# Study questions on a minibinder for a Rieske-domain protein

One aspartate draws much of the attention at this site: four side chains of the starting binder gather around it, two of them arginines. The target is a Rieske 2Fe-2S domain-containing protein from Dehalococcoidia bacterium, and the sequence shown may be one domain of it. Rieske domains hold an iron-sulfur cluster through cysteine and histidine side chains. The binder is a 67-residue helical minibinder. Everything here, structures and outcomes alike, comes from computer prediction; nothing has been measured in a laboratory.

Target sequence: MLPACREAPFLMRAPHSRRSSLAQFVQAIPFTALKEGDVVPARLDAYYLAFYLLEGQPYCTDDLCTHEDNMLSDGGYVDGDEVECAYHGARFNLKTGRATRFPANSSIRSYPVEVRDGYVYVAVG

Starting binder sequence: QSPLERIVERFSRIPEFRIVAFILARMLERGASDERIERTFRNRPEREADPTPVRIFLSALREAIAQ

The predicted pose of the binder on its target:
Amino acid sequence: MLPACREAPFLMRAPHSRRSSLAQFVQAIPFTALKEGDVVPARLDAYYLAFYLLEGQPYCTDDLCTHEDNMLSDGGYVDGDEVECAYHGARFNLKTGRATRFPANSSIRSYPVEVRDGYVYVAVG
Amino acid sequence: QSPLERIVERFSRIPEFRIVAFILARMLERGASDERIERTFRNRPEREADPTPVRIFLSALREAIAQ
């Protein structure tokens, strides 16, 4: 149904926008790309990000689990407000990034998001 | 045995496919849909230094889903 990017991951580009006193939000992915229970990857420059839809609200964390080669979007399992790494079984709260289940040994970063004009925007700065 | 379980079995003992076969096996264990499985691997070649093994795996995966 969604017009998924079959040949490439979603790519984010730096916006041409005025600087403000608030965190700079960058357009990331269409809101319609999110589905309950999915982990949707996107890349903004050096940031590897994972996006989620939980009870109709978008969330964003690092996509990297505890190793560079293990992305949460590579088969990650969403159970309530937790995401589980397919490779190691580690769990993180997808809202806050906190490690919630062994063998997760450190938290991942979470990022503020907002929805505007049908797109999810993220503040990586 | 489903077509996707055959993909896991076929590829799990070959070193260059071991990681993708493992991920597929975990997704099947958790009841992931065929659509989500395909989407998970669709973009993985772009993240590989040598994308050839993952492209071979993805082709076999898509054939199995079509069965």

The aspartate is the target's Asp74. In the starting model, the binder's Arg44 and Arg47 form salt bridges with it, while Ile23 and Thr40 rest against it. Binder Arg36 and Arg39 pair with target Asp38, and binder Arg26 and Arg30 pair with target Glu84. Two target tyrosines add flat, aromatic surface: Tyr87 meets the binder's Phe22, and Tyr77 meets Arg30. The binder's helices 2 and 3 supply all of these contacts. Each candidate below changes the best design so far, called the parent.

Candidate 1. Q: Helix 2 carries Ile23 in the starting design, the first parent. What does p.Ile23Leu do? A: Predicted affinity rises plainly, so leucine is kept in the new parent. Ile23 touches only target Asp74, whereas Leu23 reaches both Asp74 and Tyr87. Arg44 also gains a hydrogen bond to Tyr87, although Arg26 loses its packing against Ala86. A likely reason is that leucine offers its nonpolar surface to the tyrosine ring.

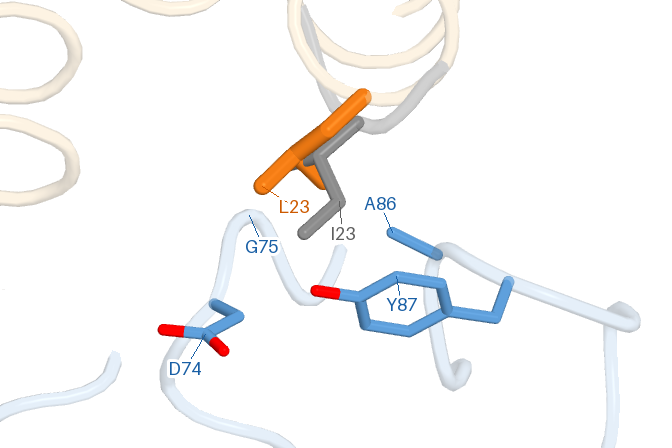
Close-up of p.Ile23Leu, with the old side chain in gray, the new one in orange and target residues Asp74, Gly75, Ala86 and Tyr87 in blue. Dashes in these pictures mark polar contacts in a single prediction; the text counts only contacts that most of the models share.

Candidate 2. Q: Thr40 lies on helix 3. How does p.Thr40Ile compare with the parent? A: It does worse; predicted affinity falls, and threonine stays. In the parent, Thr40 sits against target Asp74. With isoleucine, the model no longer settles on a trustworthy arrangement, so no new contacts can be read. Perhaps a purely nonpolar side chain suits the charged aspartate less well than threonine, which has a hydroxyl group.

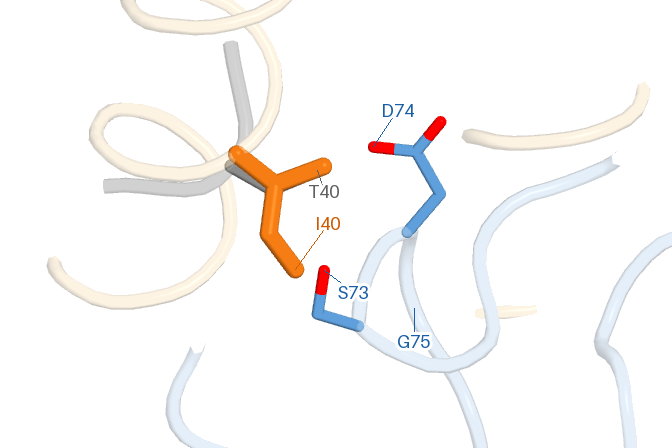
Close-up of p.Thr40Ile with target residues Ser73, Asp74 and Gly75.

Candidate 3. Q: Two helix 2 positions change together in p.Leu23Arg + p.Arg30Ser. What follows? A: Predicted affinity falls a long way, and the parent is unchanged. Leu23 had been touching target Asp74 and Tyr87, while Arg30 lay along Tyr77 and formed a salt bridge with Glu84. The new complex is not predicted reliably. Serine is short and uncharged, so it probably cannot replace the link to Glu84, but the pair does not reveal which replacement does more harm.

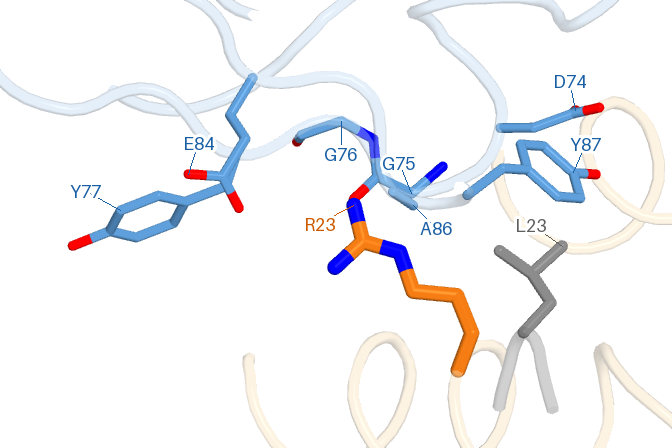
Close-up of p.Leu23Arg, laid onto the earlier design's pose, with target residues Asp74, Gly75, Gly76, Tyr77, Glu84, Ala86 and Tyr87.

Candidate 4. Q: Now one arginine on helix 2 and one on helix 3 are replaced: p.Arg30Lys + p.Arg36Tyr. Better or worse? A: Much worse, with a large drop in predicted affinity; both arginines remain in the parent. Arg30 serves Tyr77 and Glu84 on the target. Arg36 forms a salt bridge with Asp38 and a hydrogen bond to the backbone of Gly76. Lysine keeps the positive charge but tyrosine does not, so a lost partner for Asp38 may contribute. The two effects cannot be separated, and the new pose is uncertain.

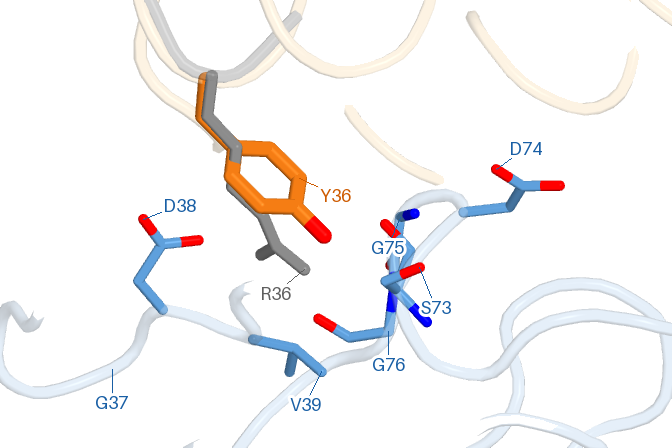
Close-up of p.Arg36Tyr, laid onto the earlier design's pose, with target residues Gly37, Asp38, Val39, Ser73, Asp74, Gly75 and Gly76.

Candidate 5. Q: Three replacements arrive together, on helix 1, on helix 2 and in the loop before helix 3: p.Ile7Met + p.Val20Phe + p.Ala32Phe. What is the result? A: A large rise in predicted affinity, and all three enter the new parent. None of the old residues touches the target steadily. Of the new ones, only Phe32 does, resting on Gly75 and Tyr77. Arg36 gains a hydrogen bond to the backbone of Gly37, while Leu23 gives up Asp74 and keeps Tyr87. An aromatic ring beside Tyr77 is a plausible source of gain, though the other two replacements may share in it.

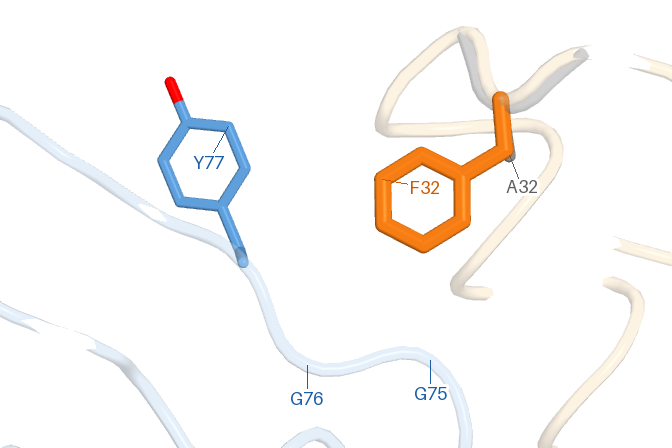
Close-up of p.Ala32Phe, with the old binder laid onto the new pose and target residues Gly75, Gly76 and Tyr77.

Candidate 6. Q: Asn43 sits on helix 3. What happens with p.Asn43Trp alone? A: Predicted affinity drops sharply, so asparagine stays. Asn43 makes only light contact with target Glu7 and Pro41. Trp43 holds no steady contact at all, and the whole binder shifts in the model. Tryptophan is far larger, and its bulk may simply not fit here.

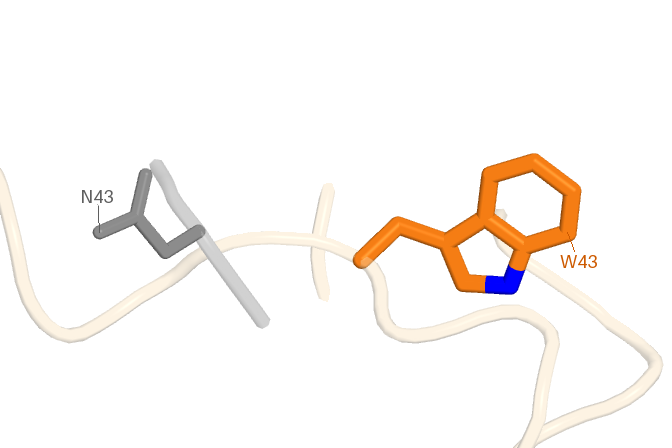
Close-up of p.Asn43Trp, with the old binder laid onto the new pose; no target residue is close enough to be drawn.

Candidate 7. Q: Glu35, near the start of helix 3, becomes methionine in p.Glu35Met. Does it matter? A: It does: predicted affinity falls, and the parent keeps glutamate. Neither side chain touches the target steadily. Phe22 even gains contact with Tyr87, and Leu23 with Asp74, so the contacts do not explain the loss.

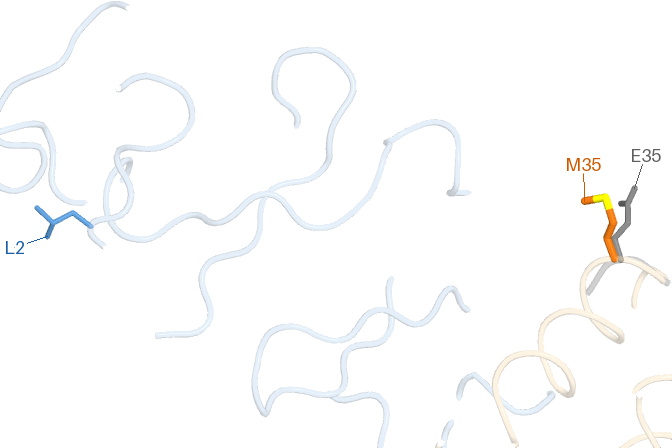
Close-up of p.Glu35Met with target residue Leu2.

Candidate 8. Q: Tryptophan at 43 returns with a partner on the same helix: p.Ile37Met + p.Asn43Trp. How does the pair fare? A: Below the parent again, by a plain rather than a large fall in predicted affinity. Residue 37 has no steady target contact in either form. Trp43 once more loses the light touch on Glu7 and Pro41, and Arg44 loses its hydrogen bond to Tyr87, while Leu23 regains Asp74. Tryptophan's size remains a reasonable suspect; whether Met37 softens the loss is unknown. Neither replacement is kept.

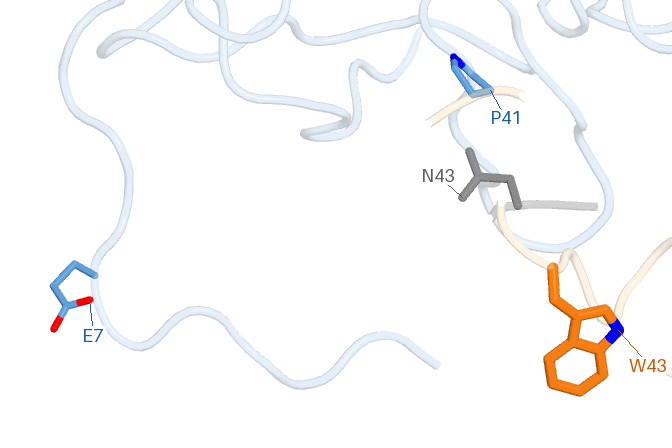
Close-up of p.Asn43Trp with target residues Glu7 and Pro41.

Candidate 9. Q: Helix 2 changes twice and helix 3 once in p.Leu23Phe + p.Arg30His + p.Arg42Gln. What is predicted? A: A large fall in affinity, leaving the parent as it was. There, Leu23 rests on Tyr87, Arg30 bridges to Glu84 and lies on Tyr77, and Arg42 lightly meets Cys5 and Glu7. The new pose cannot be trusted. Histidine is usually less charged than arginine, so it may pair poorly with Glu84, but no single replacement can be blamed.

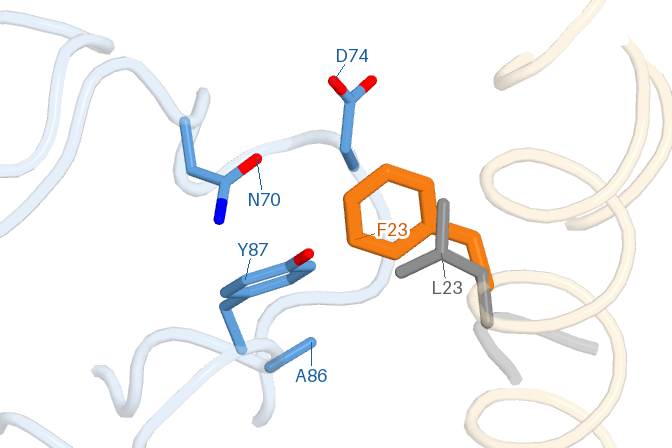
Close-up of p.Leu23Phe with target residues Asn70, Asp74, Ala86 and Tyr87.

Candidate 10. Q: Asp34 stands at the start of helix 3. What does p.Asp34Pro change? A: Almost nothing; predicted affinity stays about level, and aspartate is retained. Neither residue makes steady contact with the target, which fits the flat result.

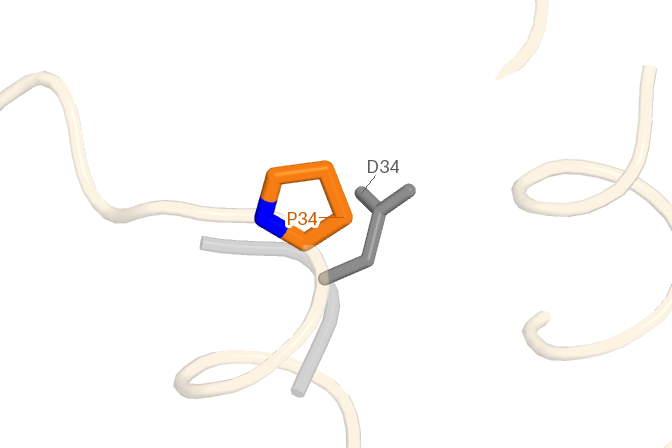
Close-up of p.Asp34Pro; no target residue is close enough to be drawn.

Candidate 11. Q: One helix 2 replacement joins two on helix 3: p.Leu23Ile + p.Arg42Glu + p.Pro45Val. Which way does it go? A: Far down in predicted affinity, so none is adopted. Ile23 moves from Tyr87 to Asp74, Glu42 loses the light contacts with Cys5 and Glu7, and residue 45 touches nothing steadily before or after. The pose shifts, costing Arg39 its hydrogen bond to the backbone of Val39 and Arg44 its bond to Tyr87. New contacts from Phe22, Asn43 and Arg44 do not compensate. Glutamate near the target's own Glu7 may add repulsion, but the shares are unresolved.

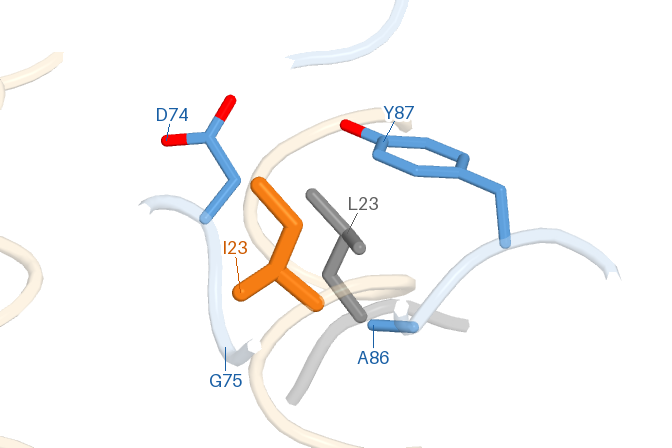
Close-up of p.Leu23Ile with target residues Asp74, Gly75, Ala86 and Tyr87.

Candidate 12. Q: Two of those replacements return with a different companion on helix 2: p.Phe17Ser + p.Leu23Ile + p.Arg42Glu. Any better? A: No, predicted affinity again falls far below the parent's. Here Ile23 touches both Asp74 and Tyr87, and Phe22 and Arg26 gain contacts with Tyr87 and Ala86. Still, the pose shifts, and the same hydrogen bonds from Arg39 and Arg44 disappear. Reversed charge at 42 could again be part of the cause. Residue 17 has no steady target contact, so its share is unclear.

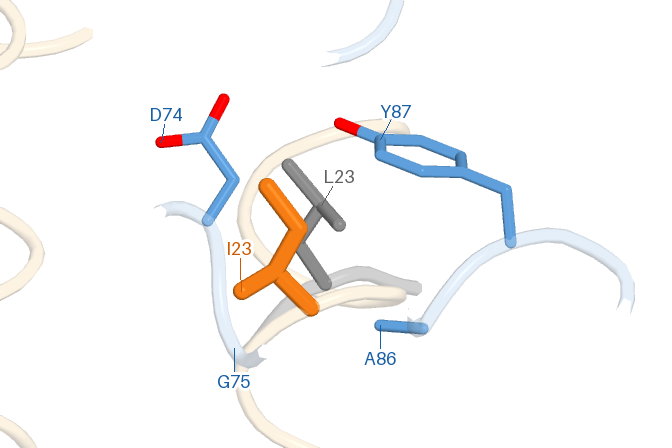
Close-up of p.Leu23Ile with target residues Asp74, Gly75, Ala86 and Tyr87.

Candidate 13. Q: What comes of p.Phe22Met + p.Glu35Gln, one on each of helices 2 and 3? A: No real change in predicted affinity, and the parent stands. Phe22 grazes Ala86 and Tyr87, and Met22 does the same; residue 35 stays clear of the target. Methionine is also nonpolar, which may be why it substitutes well.

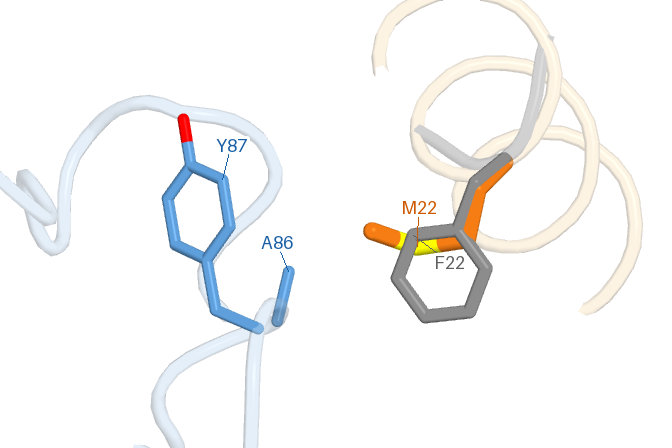
Close-up of p.Phe22Met with target residues Ala86 and Tyr87.

Candidate 14. Q: Helix 3 takes three replacements: p.Glu35Ile + p.Arg36Lys + p.Arg47Tyr. What happens? A: Predicted affinity collapses, and the parent keeps all three originals. Arg36 holds Asp38 and the backbone of Gly37 and Gly76, while Arg47 bridges to Asp74 and rests on Met71. The new arrangement is unreliable. Tyrosine lacks the charge to pair with Asp74, a probable but not isolated cause.

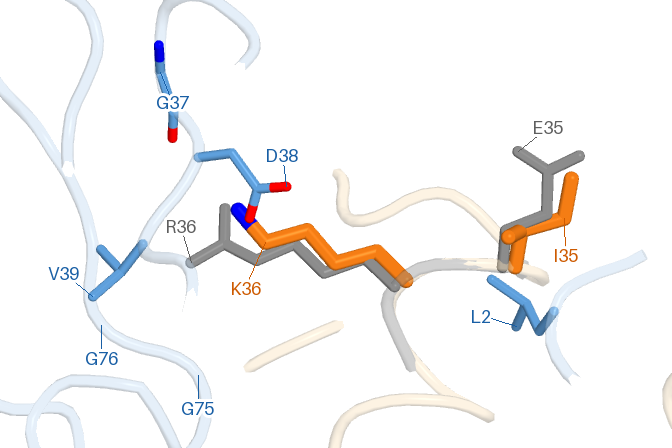
Close-up of p.Arg36Lys and p.Glu35Ile, laid onto the earlier design's pose, with target residues Leu2, Gly37, Asp38, Val39, Gly75 and Gly76.

Candidate 15. Q: Helix 2, the loop and helix 3 each change in p.Arg30His + p.Phe32Ile + p.Glu38Arg. The outcome? A: Another large fall in predicted affinity, with nothing carried forward. Arg30 serves Tyr77 and Glu84, Phe32 covers Gly75 and Tyr77, and Glu38 has no steady contact. The new pose is not dependable. Isoleucine has no aromatic ring to offer Tyr77, which may matter, though the three effects are tangled.

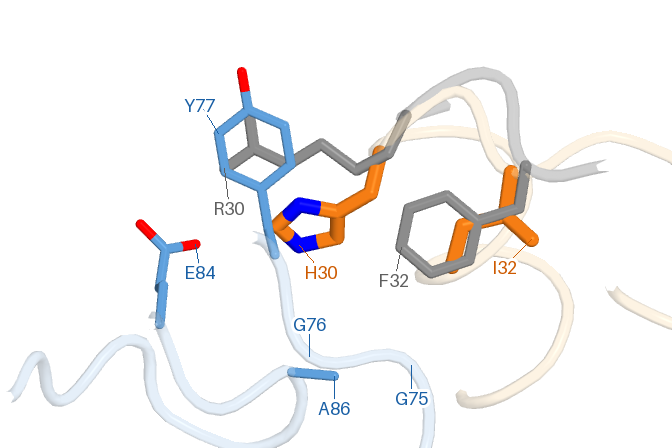
Close-up of p.Arg30His and p.Phe32Ile, laid onto the earlier design's pose, with target residues Gly75, Gly76, Tyr77, Glu84 and Ala86.

Candidate 16. Q: Last come p.Pro45Ala on helix 3 and p.Asp50Asn in a loop. Do they help? A: Yes, predicted affinity rises plainly, and both are kept. None of the four side chains involved touches the target steadily, so the contacts leave the gain unexplained, and it cannot be divided between the two.

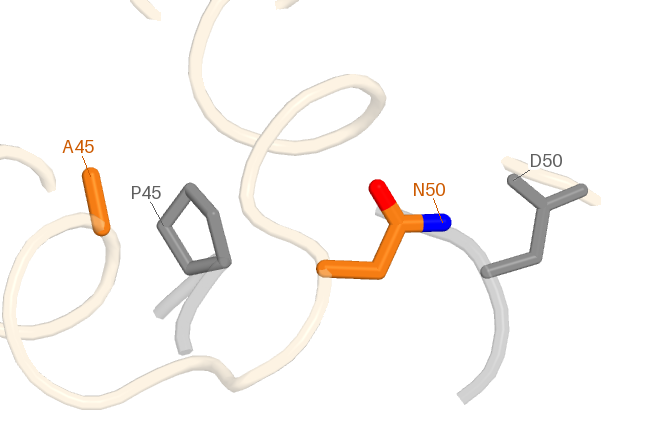
Close-up of p.Pro45Ala and p.Asp50Asn; no target residue is close enough to be drawn.

This last candidate is the best design overall, with predicted affinity far above the start. It carries p.Ile7Met + p.Val20Phe + p.Ile23Leu + p.Ala32Phe + p.Pro45Ala + p.Asp50Asn.

Final binder sequence: QSPLERMVERFSRIPEFRIFAFLLARMLERGFSDERIERTFRNRAEREANPTPVRIFLSALREAIAQ

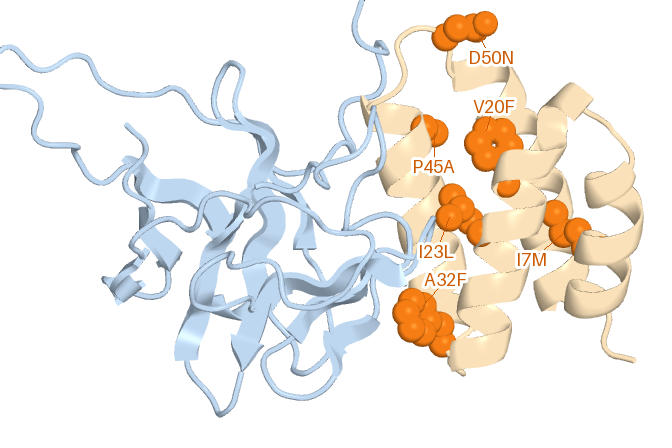
The whole final complex, with the target in pale blue, the binder in pale orange and the side chains that differ from the start as orange spheres.

What does this target want from a binder? The predictions favor positive charge facing its acidic residues. In the final model, binder Arg30 pairs with Glu84, Arg36 and Arg39 with Asp38, and Arg44 and Arg47 with Asp74. Every candidate that replaces Arg30 or Arg36 falls far, even with lysine, and so does the one that replaces Arg47. Each of those carries other replacements too, so arginine is the safer choice rather than a proven need.

Around the tyrosines, nonpolar and aromatic side chains are favored. Leucine at 23 beats isoleucine when tested alone, and it meets Tyr87. Position 22 appears to accept phenylalanine or methionine there. Phenylalanine at 32 covers Gly75 and Tyr77 and arrives with a large gain, though in company.

On helix 3, the predictions favor keeping threonine at 40, beside Asp74, and a small polar residue such as asparagine at 43, near Pro41. They advise against tryptophan at 43 and, more tentatively, against losing the positive charge at 42. Positions away from the contact surface still count: methionine at 35 lowers predicted affinity, while glutamine there seems tolerated, and the paired changes at 45 and 50 help for reasons the contacts do not show.